The target is a bacterial coiled coil domain-containing protein.

Target sequence: MTTQEAYVEKVKSKIDQWNAEIEKFQAKARGAKADARIEYEEQVEELKDRRDALQEKVADLEKAGGQAWEDLKAGAEKALGEVESAFAKARDRFTLH

Starting minibinder: SAEREYYKRVLAASQRELAAKIAMLEANKAAPDRNSRPTQFTIRKNERRIRFLQRRIALVKELLQ

This is the structural model for those sequences.
């Protein structure tokens, strides 16, 4: 397994975990009172936006040959950090009473 | 009520954003670079946002009935 393949697999595994978390947040939003539901659904939409942007970067990495990989990795790492930050904020908001 | 006034604000803001996103989507689809990967990604993102806004508008209209 190449370094590129290992990185792609790691990020895909994180995306799978985040997809499961999105489903949990969506279920919580559906059970919330109307005003909270509006805000929670907006937060879920932001998580989906960040996840989709990362998935696009991962697709670019999978298609990249040798030299392009290093440049594309930097962009993917930035997108990964943005997803991690968004989920940390969402966990705080959905966990607080 | 304060709750009803909040829903009215959400509805108005959502309708304004929906109109703006529809205009942006039409412009993206008409652009010379419409088939480029960045423009196609923007189109898909805007389409998802439009569907989300339509669902929110329907919900808020029902709450205001």
């Amino acid at each position: 397994m190449t370094t590129q393949e290992a990185y792609v697999e790691k990020v895909k595994s994180k995306i799978d975990q985040w997809n499961a978390e999105i489903e949990k947040f969506q279920a919580k939003a559906r059970g919330a009172k109307a005003d909270a539901r509006i805000e929670y659904e907006e937060q879920v939409e932001e998580l989906k936006d960040r996840r989709d942007a990362l998935q696009e970067k991962v697709a670019d990495l999978e298609k990249a040959g040798g030299q392009a990989w290093e440049d594309l990795k930097a962009g993917a790492e930035k997108a990964l950090g943005e997803v991690e930050s968004a989920f940390a904020k969402a966990r705080d908001r959905f966990t607080l009473h | 009520s304060a709750e009803r006034e909040y829903y009215k604000r959400v509805l108005a803001a959502s309708q304004r954003e929906l109109a703006a996103k529809i205009a942006m989507l039409e412009a993206n689809k008409a652009a010379p670079d419409r088939n480029s990967r960045p423009t196609q990604f923007t189109i898909r993102k805007n389409e998802r946002r439009i569907r989300f806004l339509q669902r929110r508008i329907a919900l808020v209209k029902e709450l205001l009935q």

The structures and changes in binding described here all come from computation, not from experiment.

## Variant 1: positions 7, 49 and 56

Y7M+R49K+R56N ranks far below the starting binder, our first working design, and yields no reliable bound structure. Originally, binder Y7 rests against target I38, while binder R49 and R56 form salt bridges with target E42. Asparagine cannot replace the charge at position 56, a plausible cost, though any of the mutations could contribute.

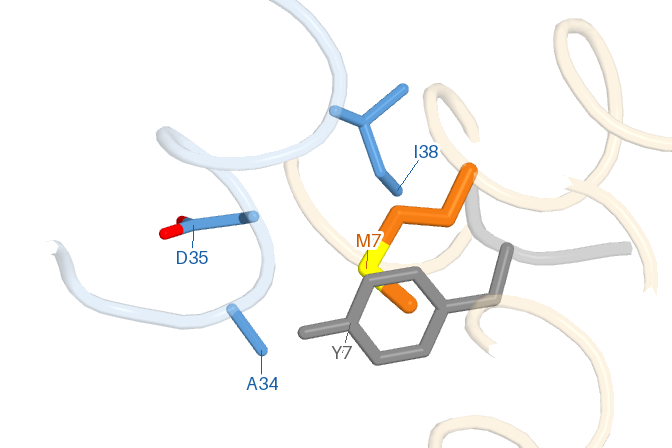
Y7M beside target A34, D35 and I38, with the old side chain gray, the new one orange and target residues blue. In every panel, a dashed line is a polar contact in that particular model; the description keeps to bonds found in a majority of the models.

## Variant 2: positions 41 and 48

With F41L+R48Q, predicted affinity falls sharply and the binder's placement becomes uncertain. In the working design, F41 lies across target D52, A53 and E56, and R48 pairs with acidic target E45, D49 and D52. Leucine offers less surface than a ring, and glutamine has no charge to complement that patch. Either loss could matter.

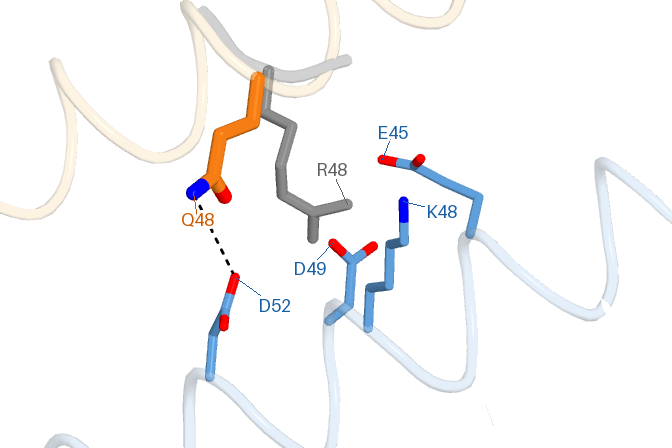
R48Q among target E45, K48, D49 and D52.

## Variant 3: positions 52 and 59

F52E+L59R is a much poorer predicted binder, with no dependable docking arrangement. Binder F52 normally covers target E41, E42 and E45, and L59 leans on target R37. Even charged side chains have nonpolar stems that such residues can cover. Each mutation instead brings like charges together, which probably disfavors binding.

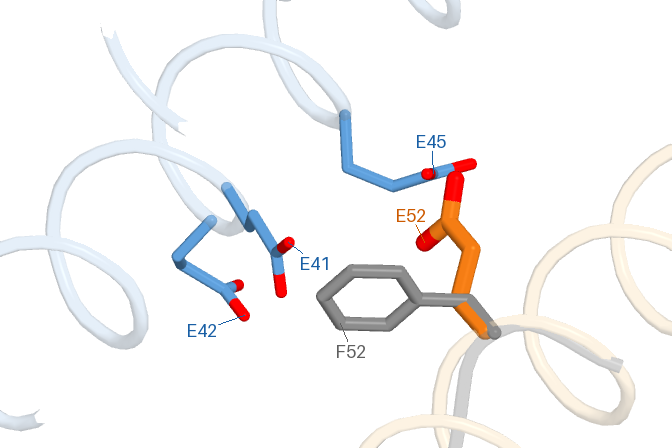
F52E near target E41, E42 and E45, with the variant overlaid on the earlier pose.

## Variant 4: positions 44 and 49

Predicted binding is weaker for R44Q+R49K. Binder Q44 gives up the arginine's salt bridge to target E56, and binder R37 loses its own bridge to that residue. Binder K49 switches partners, from target E42 to E45 and D49. Leaving E56 without these positive partners may explain the drop, but the switch could also play a part.

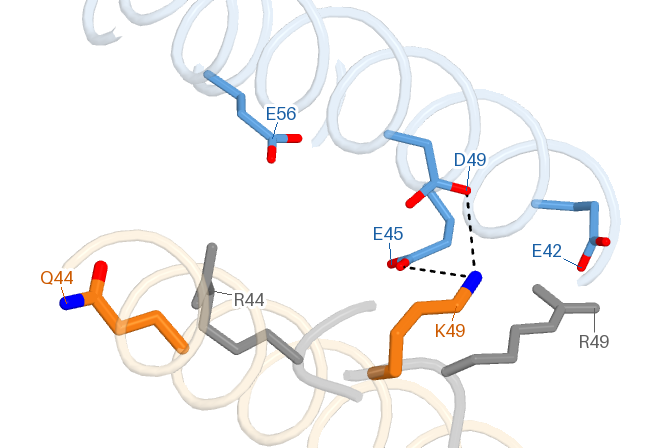
R44Q and R49K with target E42, E45, D49 and E56.

## Variant 5: positions 7 and 48

Y7N+R48K ranks much lower, and no trustworthy complex emerges. Small, polar asparagine is an unlikely substitute for the tyrosine ring against target I38. Lysine retains the charge that binder R48 presents to target E45, D49 and D52, making it the milder change chemically, although this pair cannot separate their effects.

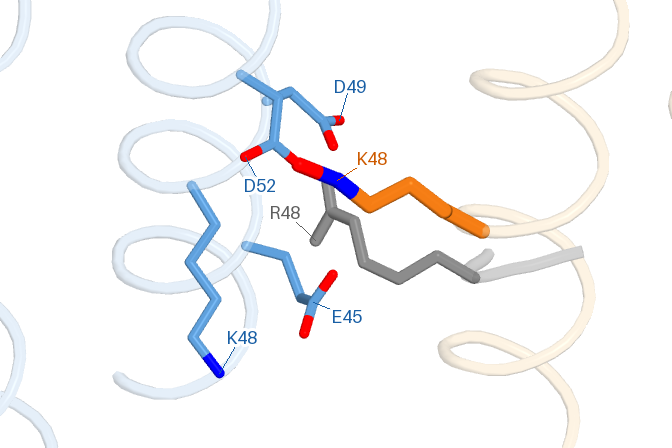
R48K facing target E45, K48, D49 and D52.

## Variant 6: positions 10 and 52

V10I+F52Y leaves predicted affinity about level. Binder I10, though larger than valine, only grazes target I38. Binder Y52 keeps a ring against target E41 and E45 and adds hydrogen bonding to E42, including its backbone. New hydrogen bonds need not pay off, since polar groups must give up water to form them. The starting binder remains the working design.

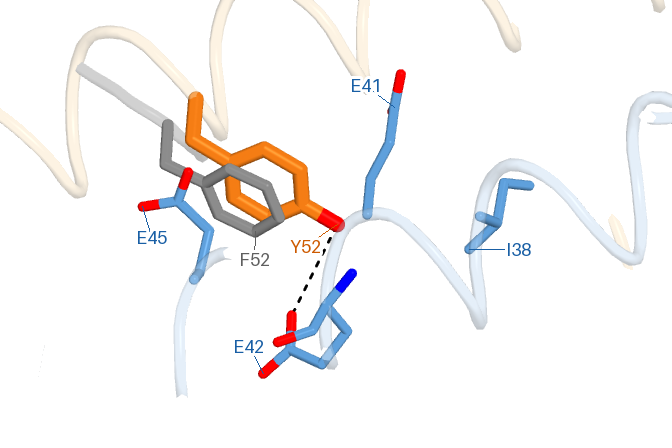
F52Y alongside target I38, E41, E42 and E45.

## Variant 7: positions 46 and 59

N46L+L59F is a better predicted binder. Binder L59 touched target R37, whereas the broader phenylalanine reaches A34 as well. Position 46 makes no consistent target contact before or after. Extra nonpolar coverage at 59 is the visible explanation, but leucine also favors helices more than asparagine does and could help indirectly. Both mutations enter the working design.

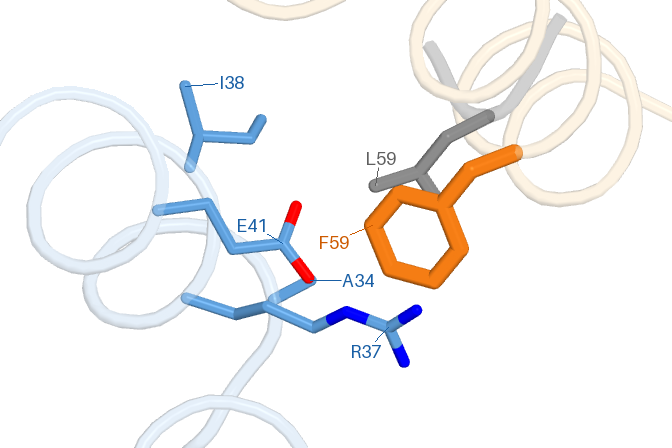
L59F next to target A34, R37, I38 and E41.

## Variant 8: positions 6, 20 and 24

Y6W+A20V+M24E ranks about even with the working design and is not kept. Binder W6 extends the tyrosine's contact with target D35 to I38, but binder V10 loses its hold on I38. Positions 20 and 24 have no stable target contact in either form. The bigger ring seems to trade one contact for another.

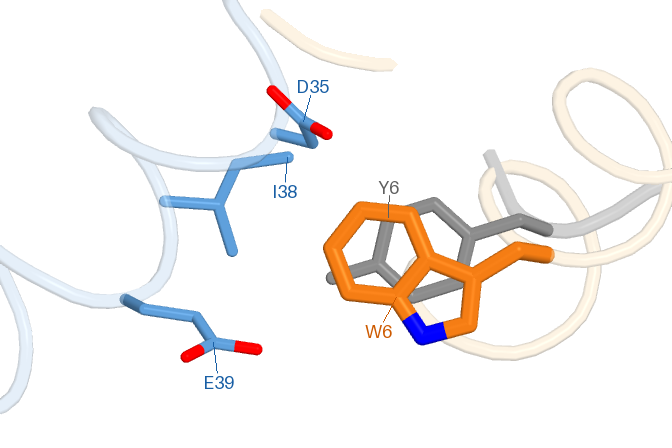
Y6W near target D35, I38 and E39.

## Variant 9: positions 55, 56 and 59

Predicted affinity falls steeply with R55K+R56K+F59G. Binder K55 loses a faint contact with target E45. K56 preserves the salt bridge to target E42, but not the hydrogen bond to the I38 backbone. Glycine removes the ring covering target A34 and R37, and binder Y6 and V10 lose their contacts too. Lost packing and glycine's tendency to loosen helices make F59G the leading suspect.

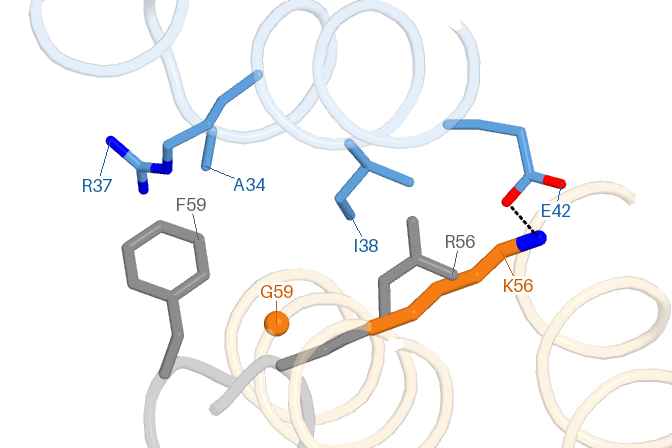
R56K and F59G with target A34, R37, I38 and E42.

## Variant 10: positions 6 and 7

Y6H+Y7F makes little difference to predicted binding and is set aside. Binder H6 no longer holds against target D35, while F7 maintains the tyrosine's contacts with target A34 and I38 and also reaches D35. This suggests that the ring at 7 matters more than its hydroxyl, and that position 6 is forgiving.

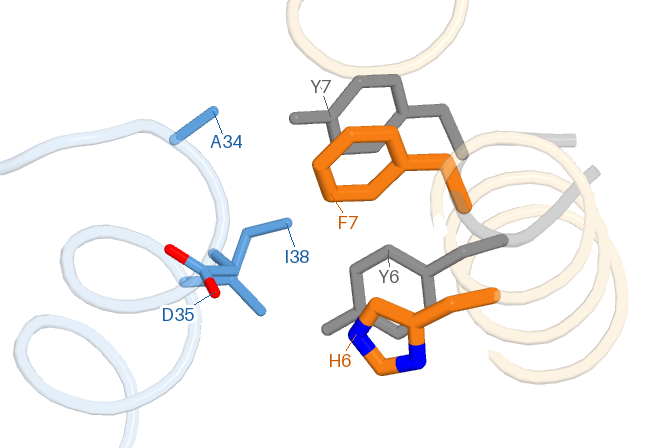
Y6H and Y7F beside target A34, D35 and I38.

## Variant 11: positions 7, 37 and 41

Y7Q+R37A+F41L gives far weaker predicted binding, without a well-defined complex. It removes the ring facing target A34 and I38, the arginine bridging target E56 and D60, and the ring over target D52, A53 and E56. With support withdrawn from both ends of the interface, no single mutation can take the blame.

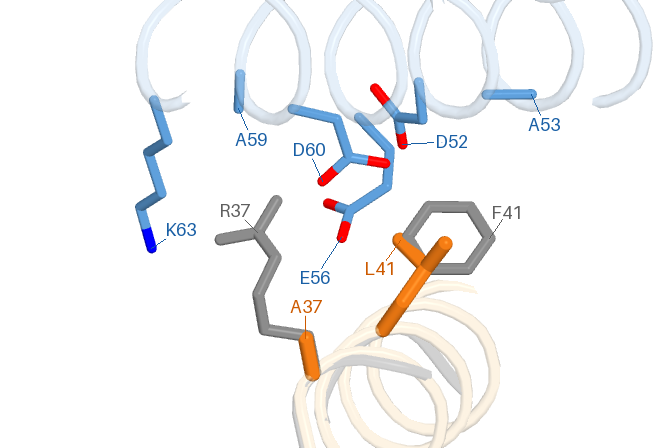
R37A and F41L, overlaid on the earlier pose, near target D52, A53, E56, A59, D60 and K63.

## Variant 12: positions 48 and 56

The ranking drops a long way for R48H+R56Y, whose binding mode is unresolved. Binder R48 had paired with target E45, D49 and D52, and R56 with target E42. Histidine is mostly uncharged at neutral pH and tyrosine is neutral, so these rings probably cannot replace long, positive side chains on such an acidic surface.

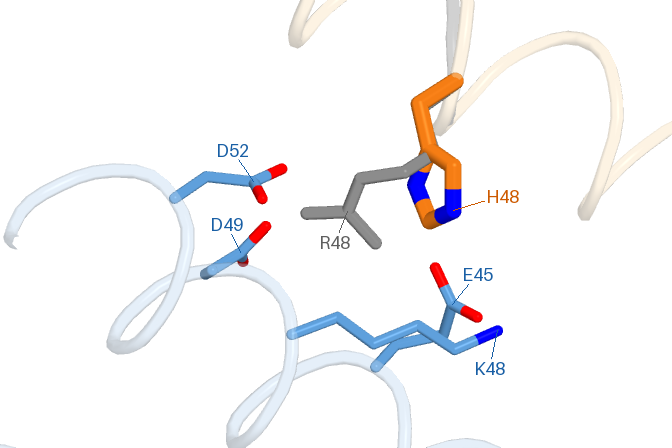
R48H, overlaid on the earlier pose, among target E45, K48, D49 and D52.

## Variant 13: positions 10, 48 and 49

V10T+R48K+R49L is a far poorer predicted binder and has no convincing bound model. Threonine puts a hydroxyl where binder V10 met nonpolar target I38, and leucine cannot form binder R49's salt bridge to target E42. Since K48 is still positive, those other changes are the more natural suspects, though neither is tested alone.

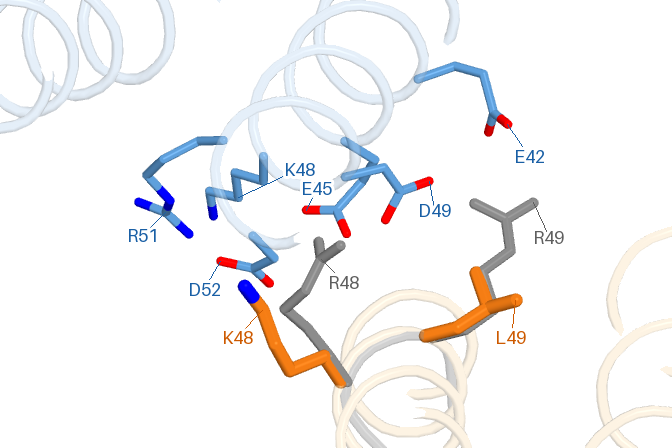
R48K and R49L, overlaid on the earlier pose, with target E42, E45, K48, D49, R51 and D52.

## Variant 14: positions 41, 59 and 63

For F41M+F59L+L63K, predicted affinity falls heavily and the docking is unreliable. Flexible methionine replaces the flat ring over target D52, A53 and E56, and charged lysine replaces the leucine against target A34. F59L merely restores a residue that the starting binder accommodates, so the changes at 41 and 63 likely account for much of the loss.

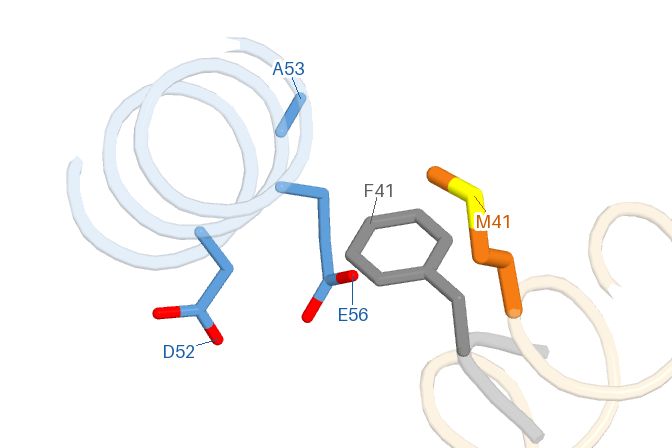
F41M opposite target D52, A53 and E56.

## Variant 15: positions 3, 41 and 59

E3Q+F41Y+F59Y ranks roughly level and is not carried forward. Binder Q3 brushes target D35, to which binder Y7 gains a hydrogen bond. Y41 stays against target D52 and E56 and hydrogen bonds to the A53 backbone, while Y59 keeps target R37 but loses A34. Tyrosine appears acceptable in place of either phenylalanine, perhaps because the flat ring survives.

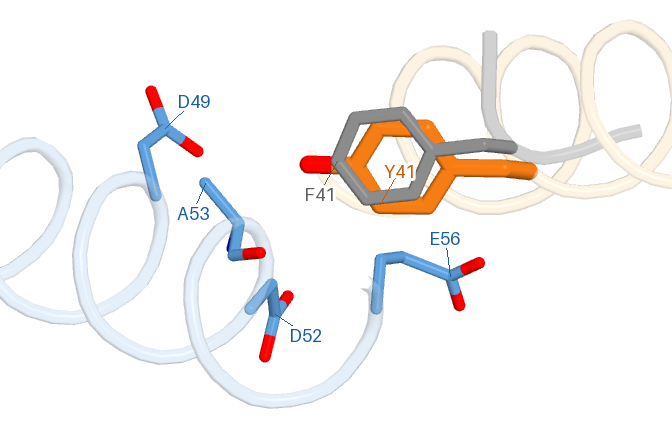
F41Y beside target D49, D52, A53 and E56.

## Variant 16: positions 45, 48 and 59

Predicted affinity rises with K45M+R48K+F59Y, which becomes the working design. Binder K45 scarcely reached target D49, whereas methionine settles against D49 and D52. Binder K48 retains salt bridges to those aspartates, though it loses target E45 and lies near positive target R51. Binder Y59 contacts target R37 and I38, and R56 loses its backbone hydrogen bond.

The added packing at 45 may drive the gain, but it is not isolated. Lysine can evidently serve at 48 in this setting, which argues against blaming R48K alone for variants 5 and 13.

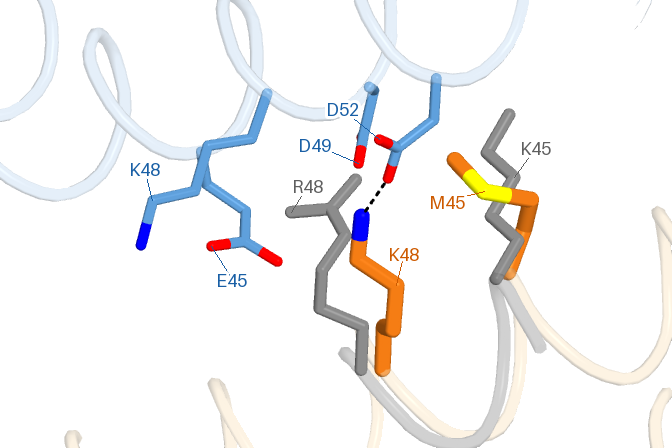
K45M and R48K with target E45, K48, D49 and D52.

## Variant 17: positions 37 and 49

R37K+R49Q ranks far lower, with no settled placement on the target. Glutamine removes the charge that binder R49 offers target E42. Lysine preserves the charge at 37, but lacks arginine's broad, forked tip, which may help span target E56 and D60. Either change could weaken the pairing.

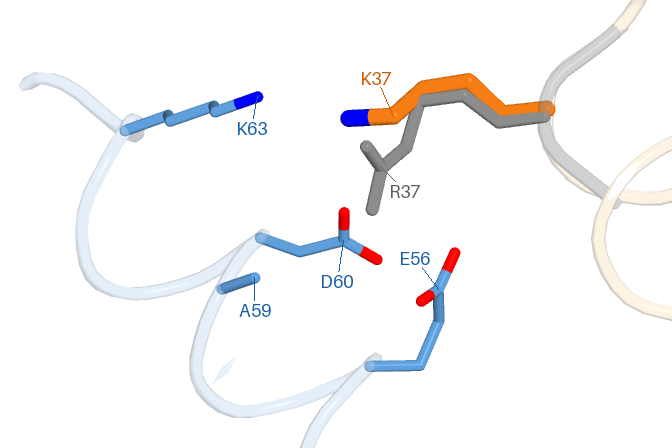
R37K, overlaid on the earlier pose, near target E56, A59, D60 and K63.

## Variant 18: positions 52 and 59

Predicted binding is much weaker with F52L+Y59F, and the binder shifts on the target. Binder L52 touches target E42 but no longer E41 or E45, and binder R37 loses its salt bridges to target E56 and D60. New contacts, including binder F59 with target E41 and binder R55 with target D49, do not compensate. Phenylalanine at 59 served well in variant 7, so losing the ring at 52 is the likelier cause.

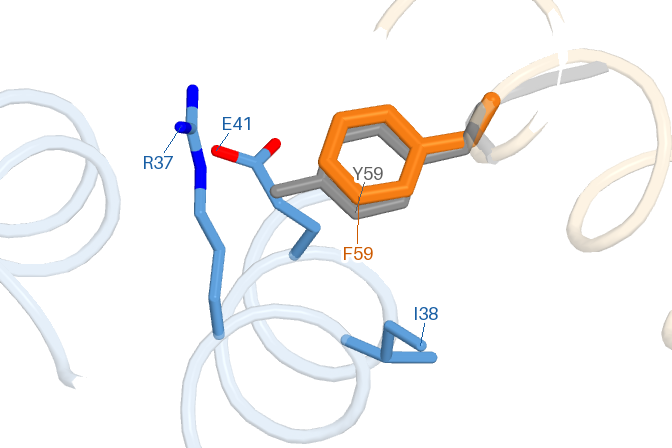
Y59F near target R37, I38 and E41, with the old binder overlaid on the new pose.

## What the predictions favor

The best design is variant 16, carrying K45M+N46L+R48K+L59Y relative to the start. It ranks far above the starting binder, and its interface is modelled with confidence.

Final sequence: SAEREYYKRVLAASQRELAAKIAMLEANKAAPDRNSRPTQFTIRMLEKRIRFLQRRIAYVKELLQ

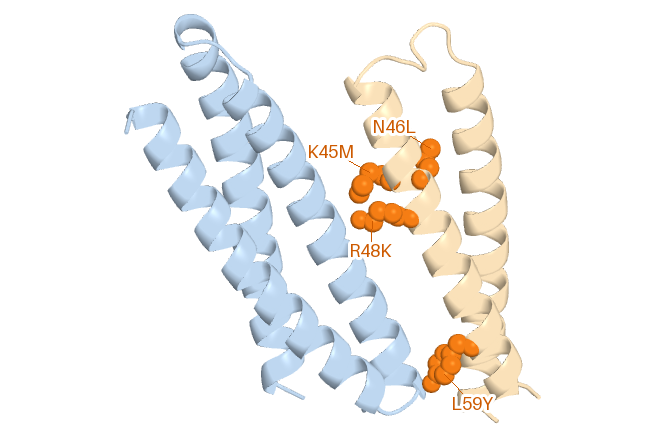
The final complex, with the target pale blue, the binder pale orange and side chains that differ from the start as orange spheres.

The predictions favor a binder helix that meets this acidic, helical surface with positive side chains interspersed with aromatic rings. Binder R37 and R44 serve target E56, with R37 also reaching D60. Arginine or lysine at binder position 48 faces target D49 and D52, while binder R49 and R56 pair with target E42. Every variant that neutralizes one of these positions ranks lower, although always alongside other mutations.

Phenylalanine or tyrosine suits binder positions 41 and 52, over target D52, A53 and E56 and over target E41, E42 and E45, respectively. Methionine at binder position 45 adds packing beside the aspartates. Around target A34, R37 and I38, the favored binder has rings at 7 and 59, supported by nonpolar V10 and L63. Position 6 appears more tolerant, and L46 is retained without a direct contact to explain any benefit.

The predictions argue against removing those rings or positive charges, putting glycine in the contact helix, and setting like charges where nonpolar side chains cover the target. Extra hydrogen bonds bring no clear predicted gain here, while both improvements accompany added packing within a preserved pattern of charge pairing.